User: Here is a nanobody designed against a Dabb family protein from Coprobacillaceae.

Target: MIKHMVMWNLQEGKTVEDAKMVKSKLEGLKNEIDFLKEIHVYLNYLTSSDRQIVLECLFETEDDLKAYQVHPKHVAVSNFVKSVTNDRVCIDYQM

Starting design: QVQLQESGGGLVQAGGSLRLSCAASGNTSNIALMGWYRQAPGKEREFVAGIASGGKLLYADSVKGRFTISRDNAKNTVYLQMNSLKPEDTAVYYCAVLKQSPEDPYDFTQYWGQGTQVTVSS

This is the structural model for those sequences.
Amino acid sequence: MIKHMVMWNLQEGKTVEDAKMVKSKLEGLKNEIDFLKEIHVYLNYLTSSDRQIVLECLFETEDDLKAYQVHPKHVAVSNFVKSVTNDRVCIDYQM
Amino acid sequence: QVQLQESGGGLVQAGGSLRLSCAASGNTSNIALMGWYRQAPGKEREFVAGIASGGKLLYADSVKGRFTISRDNAKNTVYLQMNSLKPEDTAVYYCAVLKQSPEDPYDFTQYWGQGTQVTVSS
Repeated sequence: MIKHMVMWNLQEGKTVEDAKMVKSKLEGLKNEIDFLKEIHVYLNYLTSSDRQIVLECLFETEDDLKAYQVHPKHVAVSNFVKSVTNDRVCIDYQM
Repeated sequence: QVQLQESGGGLVQAGGSLRLSCAASGNTSNIALMGWYRQAPGKEREFVAGIASGGKLLYADSVKGRFTISRDNAKNTVYLQMNSLKPEDTAVYYCAVLKQSPEDPYDFTQYWGQGTQVTVSS
């Protein structure tokens, strides 16, 4: 099993409504990508945190993660996410 | 940059079959997904099928079970076998390549062929 975790900040001038749209669009991929086992997005209001948005995904294999990254539905959502976020960090690990 | 050459379009009766080919040439480095989109008159271009670099096959729901994508491993060529064609499949079919940026593995650029017309008559 492969865990895919990504964190972002919102761009200057973006609001909590933009973060909610990130959450809605990313979590909606569960219905479109059958090898995406789990997907959750959490929004953070705590001042101690360095990031406001975290994505957590679960895949069976590294090939499934690669296919997710290039899946047209994900690419469209990723373009929206890039338009409202910055400071992306990612960790992928085997369980 | 990458160049895409489609072939195999044409006119076919409903229920018939066609096979599309697309060869990639020029700069073929960092191809992450190779496959097909289509655009019917008055509609947005939509994904049809693709092969990810790891070999995983992706299909739009509207074509699952009727279309089969395959790859010639040696030639940077993909094929789309289209069976049980319906008038609704009438569209310009575009070969498409998604390339991964060498500087940022999460950045992708989409490249398009010129398109080949598929017409399914009732």

How does it sit?

Model: All structures and binding changes here come from computer prediction, not from experiments. Numbering is sequential along each chain, not by an antibody scheme.

The binder lies across a mostly helical face. Its Leu33, Leu98 and Phe108 meet the target's Val70, while Leu33, Tyr37 and Phe47 cover the target's Pro72. In CDR2, Ala52 rests on target Ala67, Leu58 contacts target Phe35 and His71, and Lys56 forms a salt bridge with target Asp64. In CDR3, Tyr106 and Asp107 reach the target's Gln69, Lys82 and Arg88. This design is the first incumbent, the best so far, against which a variant is judged.

User: What does A52L do?

Model: The modelled interface deteriorates. Leucine keeps alanine's contact with target Ala67 and adds Val70, but the binder's Leu33 loses Val70 and its Lys56 lies less closely against Asp64. The larger side chain probably crowds its neighbours.

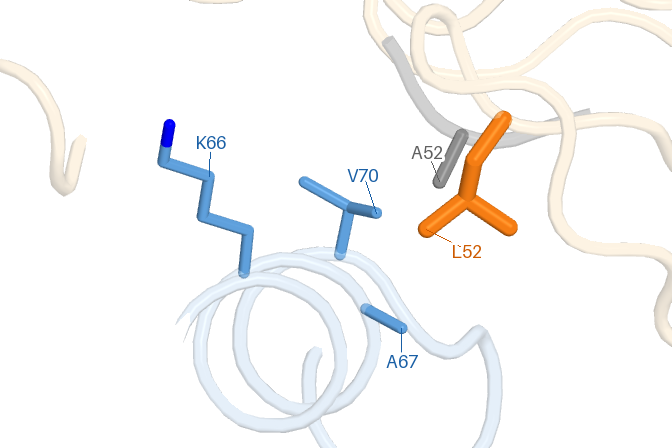
A52L near target Lys66, Ala67 and Val70, with the old side chain gray, the new one orange and target residues blue. Dashes in these pictures mark polar contacts in a single prediction; the discussion ignores those that don't recur across predictions.

User: And G54A with L98M?

Model: The pair ranks worse. Position 54 in CDR2 only grazes target Asp63 either way, while Met98 in CDR3 keeps target Val70 and adds Val75. These contacts don't explain the decline, and neither change can be blamed alone.

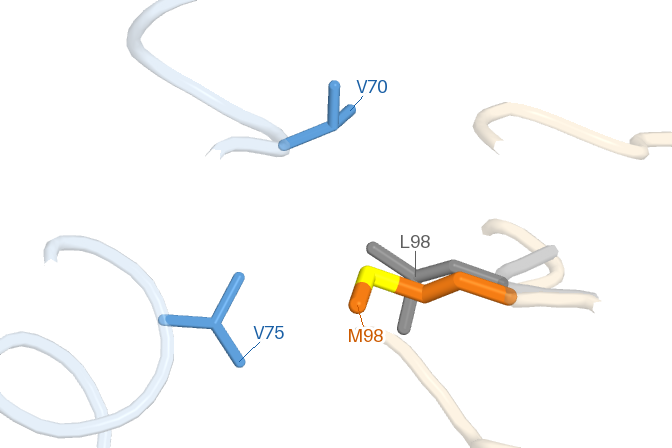
L98M beside target Val70 and Val75.

User: What about P105E, in CDR3?

Model: Predicted affinity is about the same. Neither proline nor glutamate holds a steady contact with the target, although the binder's Phe108 picks up Val75. The incumbent stays.

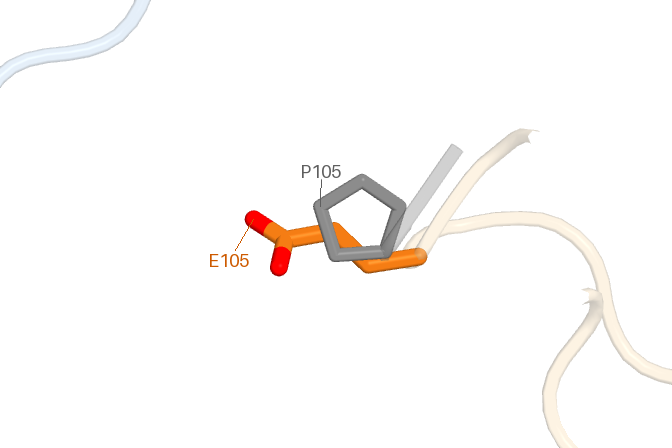
P105E, with no target residue near enough to show.

User: Suppose A52W is combined with L98M.

Model: It ranks far worse. The original contacts with target Ala67 and Val70 give way to a complex that cannot be placed reliably. Since leucine at 52 already fares poorly, tryptophan's bulk is the likelier cause, though it is not tested alone.

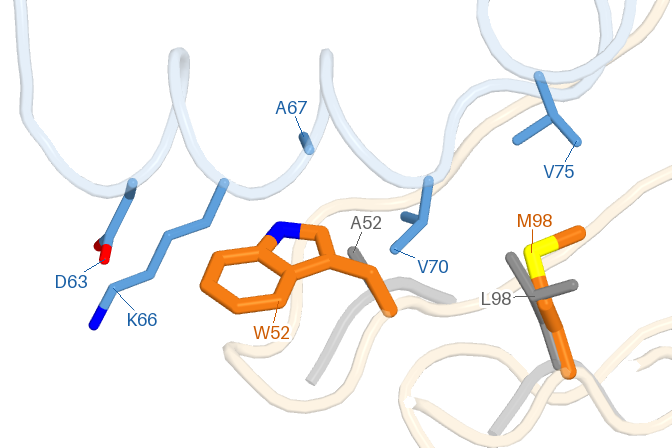
A52W and L98M with target Asp63, Lys66, Ala67, Val70 and Val75.

User: How does S101G fare?

Model: The modelled interface is essentially unchanged. This CDR3 position makes no lasting target contact as serine or glycine, so the incumbent remains.

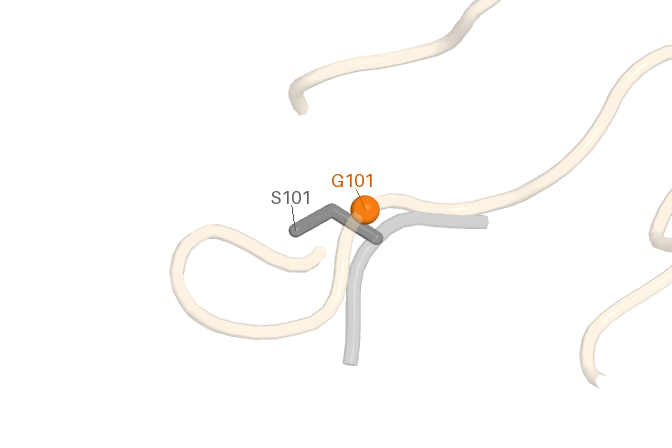
S101G, with no target residue within drawing range.

User: What happens with L58S and F108Y together?

Model: Predicted affinity is lower. Ser58 scarcely reaches target Phe35 and His71, which leucine covered. Tyr108 trades target Val70 for Val75 and a hydrogen bond to the Gln69 backbone. Other CDR3 contacts form, but the binder's Asp107 loses its salt bridge to Lys82 and its Lys56 loosens against Asp64. This variant alone cannot separate the two changes.

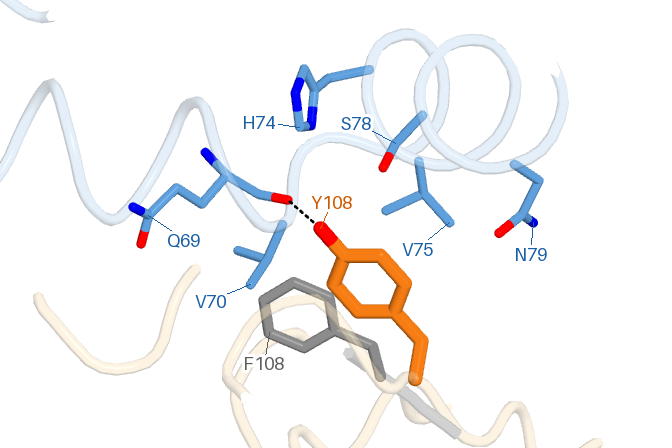
F108Y among target Gln69, Val70, His74, Val75, Ser78 and Asn79.

User: And Y106Q?

Model: It ranks about level, and the incumbent stands. Glutamine gives up tyrosine's contact with target Gln69 but keeps Arg88 and the backbone hydrogen bond to Lys82. The ring seems dispensable here.

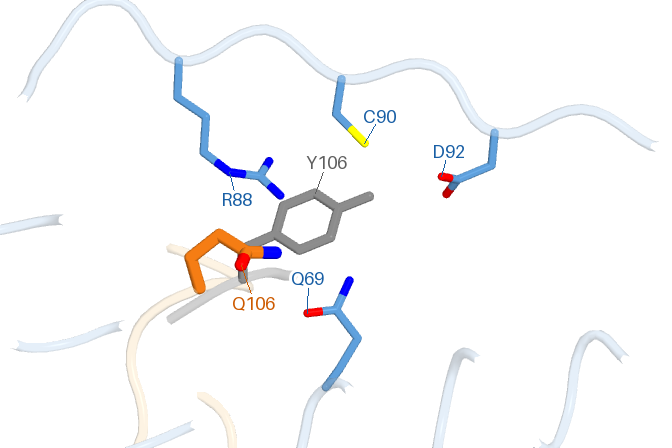
Y106Q near target Gln69, Arg88, Cys90 and Asp92.

User: What does L98I do?

Model: The modelled interface deteriorates. Leucine rests against target Val70, whereas isoleucine only brushes it. The binder's Leu33 also loses Pro72, and its Lys56 loosens against Asp64. Branching nearer the backbone probably gives the wrong shape for this spot.

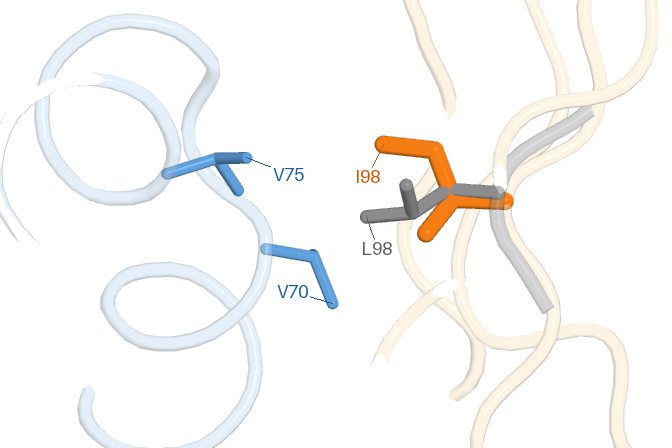
L98I beside target Val70 and Val75.

User: How about L58F?

Model: That ranks worse. The ring keeps target His71 but swaps Phe35 for Ala67 and Val70. Meanwhile the binder's Ala52 loses Ala67, and its Leu33 loses Val70 and Pro72. Phenylalanine appears to intrude on surface its neighbours were using.

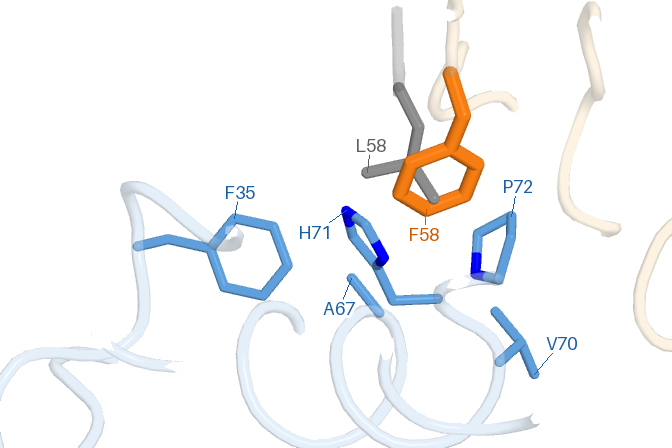
L58F with target Phe35, Ala67, Val70, His71 and Pro72.

User: And F108Y by itself?

Model: The modelled interface improves, making this the incumbent. The added hydroxyl bonds to the target's Gln69 backbone, and the ring moves from Val70 to Val75. The binder's Gln100 takes up Val70, while its Tyr106 gains a hydrogen bond to Gln69 and contact with His74. These gains apparently outweigh losing the salt bridge from binder Asp107 to Lys82. The result also points to L58S as the liability in the earlier pair.

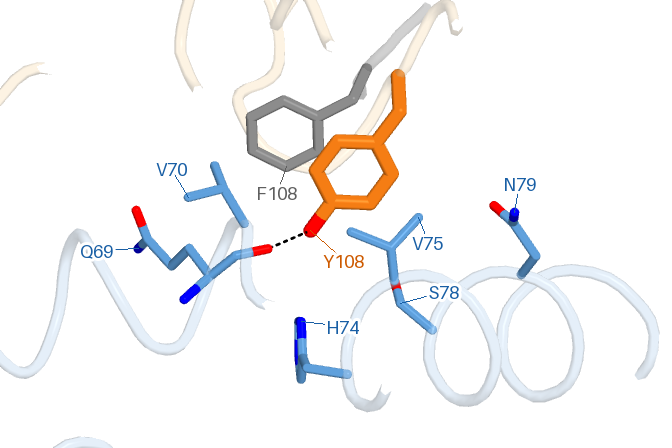
F108Y alongside target Gln69, Val70, His74, Val75, Ser78 and Asn79.

User: What about A32G with P105E?

Model: Predicted affinity is higher, and both changes join the incumbent. In CDR1, Gly32 retains little of alanine's contact with target Val70. Glu105 now hydrogen-bonds to target Gln69, where proline had no steady partner. That bond may help, but P105E was neutral before Tyr108 arrived and A32G is not tested alone, so the credit is unresolved.

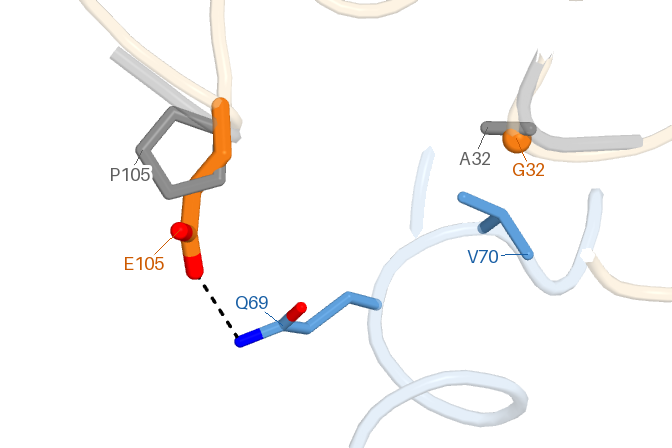
A32G and P105E with target Gln69 and Val70.

User: How does L58Y fare?

Model: It ranks far worse. Tyrosine abandons leucine's partners, target Phe35 and His71, and only skims Ala67. The binder shifts, its Leu33 losing Pro72, Ala52 losing Ala67 and Lys56 losing Phe35. As with phenylalanine, the ring seems too large.

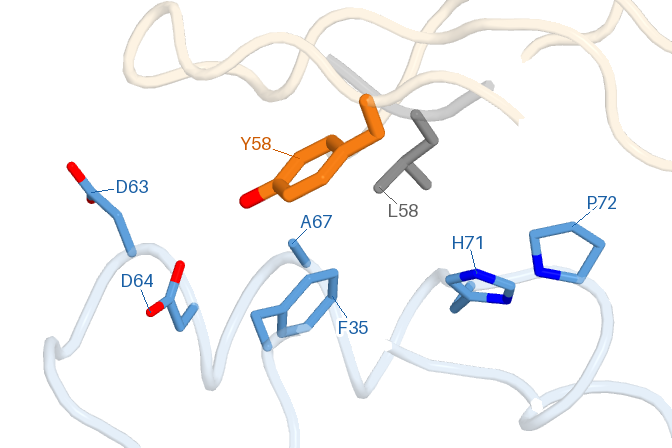
L58Y with target Phe35, Asp63, Asp64, Ala67, His71 and Pro72.

User: And L58I?

Model: Predicted affinity hardly moves, so Leu58 stays. Isoleucine keeps target His71 but drops Phe35, and the binder's Lys56 loosens against Asp64. A medium-sized aliphatic side chain seems to suffice.

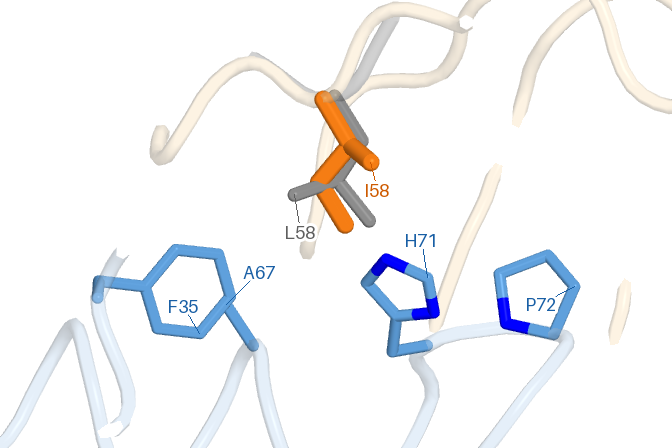
L58I near target Phe35, Ala67, His71 and Pro72.

User: What does G54D do?

Model: The modelled interface deteriorates. Glycine was almost clear of target Asp63, but aspartate presses a second negative charge against it, and the two probably repel. The binder's Leu98 gains Val75, while its Lys56 loses close packing with Asp64.

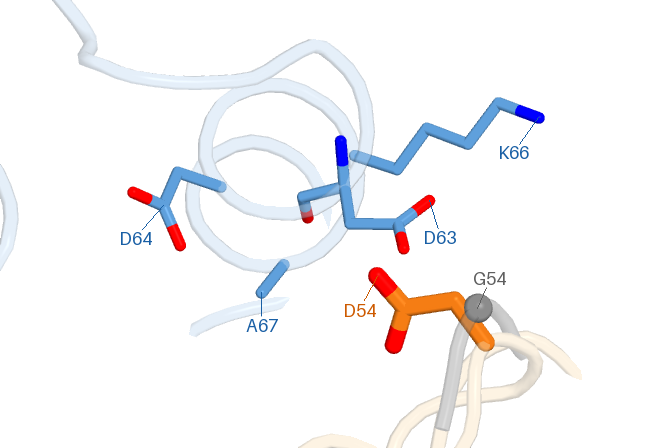
G54D near target Asp63, Asp64, Lys66 and Ala67.

User: Then what about G54K?

Model: It ranks about the same, and Gly54 remains. Lysine also lies against target Asp63, though without a salt bridge. Its tolerance suggests that aspartate's trouble is charge more than size.

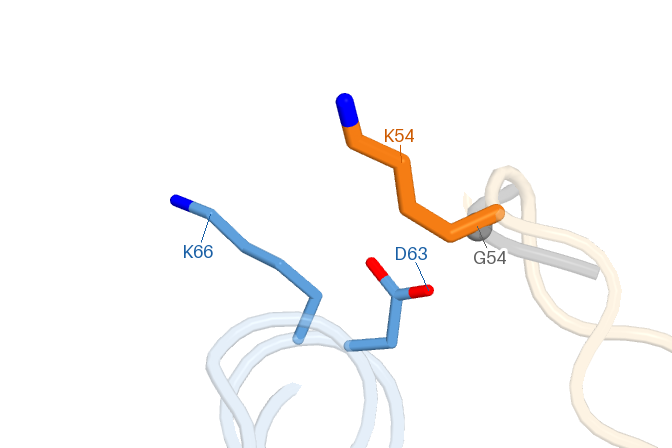
G54K beside target Asp63 and Lys66.

User: What happens with Y106T?

Model: This variant ranks better and becomes the incumbent. Threonine keeps the backbone bond to target Lys82 but sheds tyrosine's contacts with Gln69, His74 and Arg88. The binder's Asp104 and Glu105 now both form salt bridges with Arg88, and Glu105 settles against Gln69. Removing the ring probably lets these acids reach the arginine. Glutamine's neutral result here came before Glu105 was present.

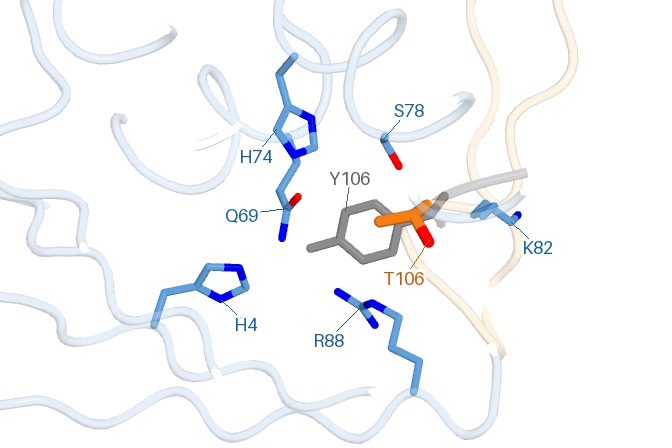
Y106T among target His4, Gln69, His74, Ser78, Lys82 and Arg88.

User: And K56Y?

Model: Predicted affinity is far lower. Tyrosine still touches target Phe35 and Ala67, but loses Asp64 and the salt bridge with it. Lysine probably suits this spot because it offers both a hydrocarbon stem and a positive tip.

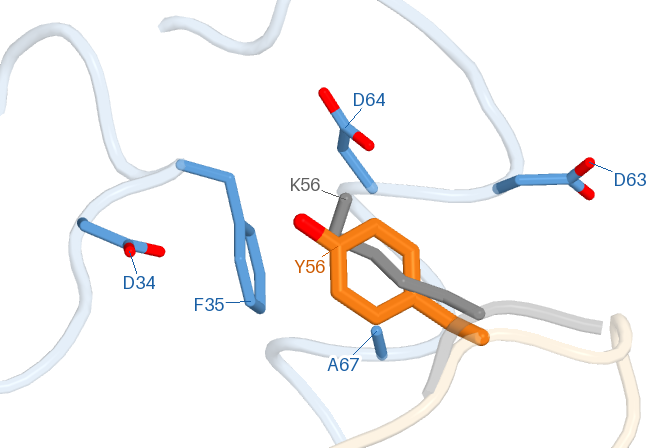
K56Y with target Asp34, Phe35, Asp63, Asp64 and Ala67.

User: How about E105T?

Model: The modelled interface holds roughly steady, so Glu105 is kept. Threonine preserves the hydrogen bond to target Gln69. It gives up the Arg88 salt bridge but also removes a negative charge near target Asp92, and the effects may cancel.

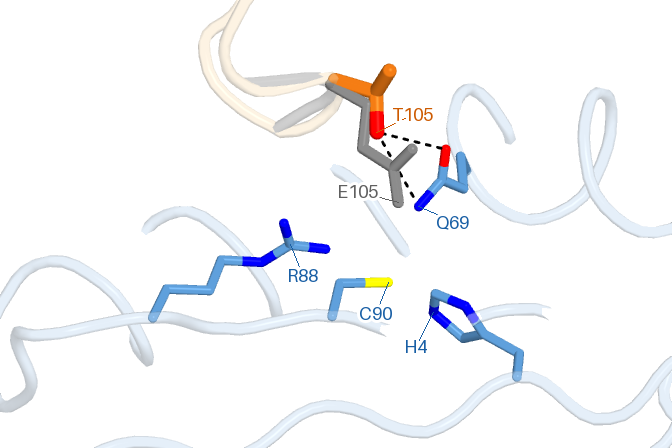
E105T near target His4, Gln69, Arg88 and Cys90.

User: What about G32D with S53D?

Model: Together they rank worse. Asp32, like glycine, hardly meets target Val70, while Asp53 in CDR2 turns serine's glancing contact with target Lys66 into a salt bridge. The binder's Thr106 gains contact with Lys82 and Arg88, but its Asp104 loses the Arg88 bridge, Glu105 loosens against Gln69, and Tyr108 loses a hydrogen bond to His74. Those CDR3 losses may outweigh the gains, though neither change can be singled out.

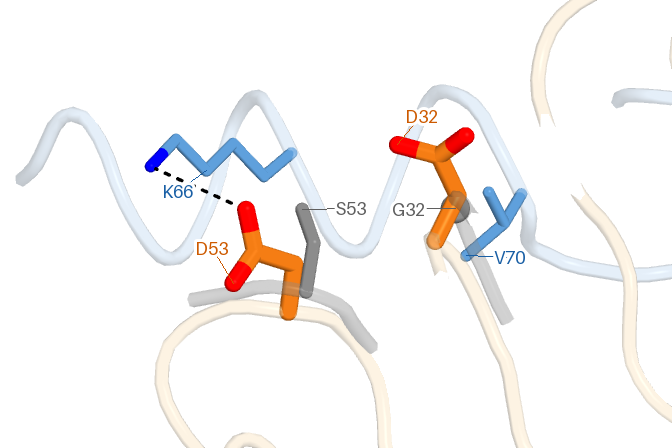
S53D and G32D with target Lys66 and Val70.

User: Which design is best overall, and what does this target want?

Model: The best carries A32G, P105E, Y106T and F108Y. It ranks far better than the start, and its interface is predicted with confidence.

Final design: QVQLQESGGGLVQAGGSLRLSCAASGNTSNIGLMGWYRQAPGKEREFVAGIASGGKLLYADSVKGRFTISRDNAKNTVYLQMNSLKPEDTAVYYCAVLKQSPEDETDYTQYWGQGTQVTVSS

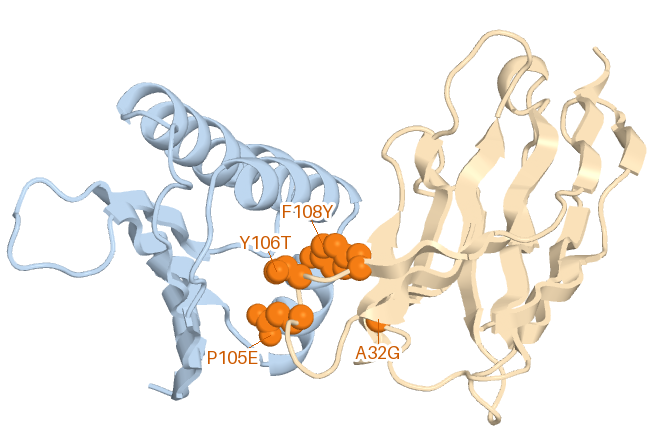
The final complex, with the target pale blue, the binder pale orange and side chains that differ from the start as orange spheres.

The predictions favor a snug hydrophobic centre, with the binder's Leu33, Phe47, Ala52, Leu58 and Leu98 covering the target's Phe35, Ala67, Val70, His71 and Pro72. Binder position 52 does best small, 58 as leucine or isoleucine, and 98 as leucine.

Around that centre they favor matched polar groups. The binder's Lys56 pairs with target Asp64, and its Tyr108 hydrogen-bonds to the Gln69 backbone and His74 while touching Val75. A small Thr106 keeps the backbone bond to target Lys82 and seems to leave Arg88 open to the binder's Asp104 and Glu105, while Asp107 again pairs with Lys82. Position 105 can reach target Gln69 as either glutamate or threonine.

They disfavor bulk at binder position 52, rings or serine at 58, isoleucine at 98, a negative charge at 54 and trading Lys56 for tyrosine. A new contact seems worthwhile only when the neighbouring ones survive or are replaced by better ones.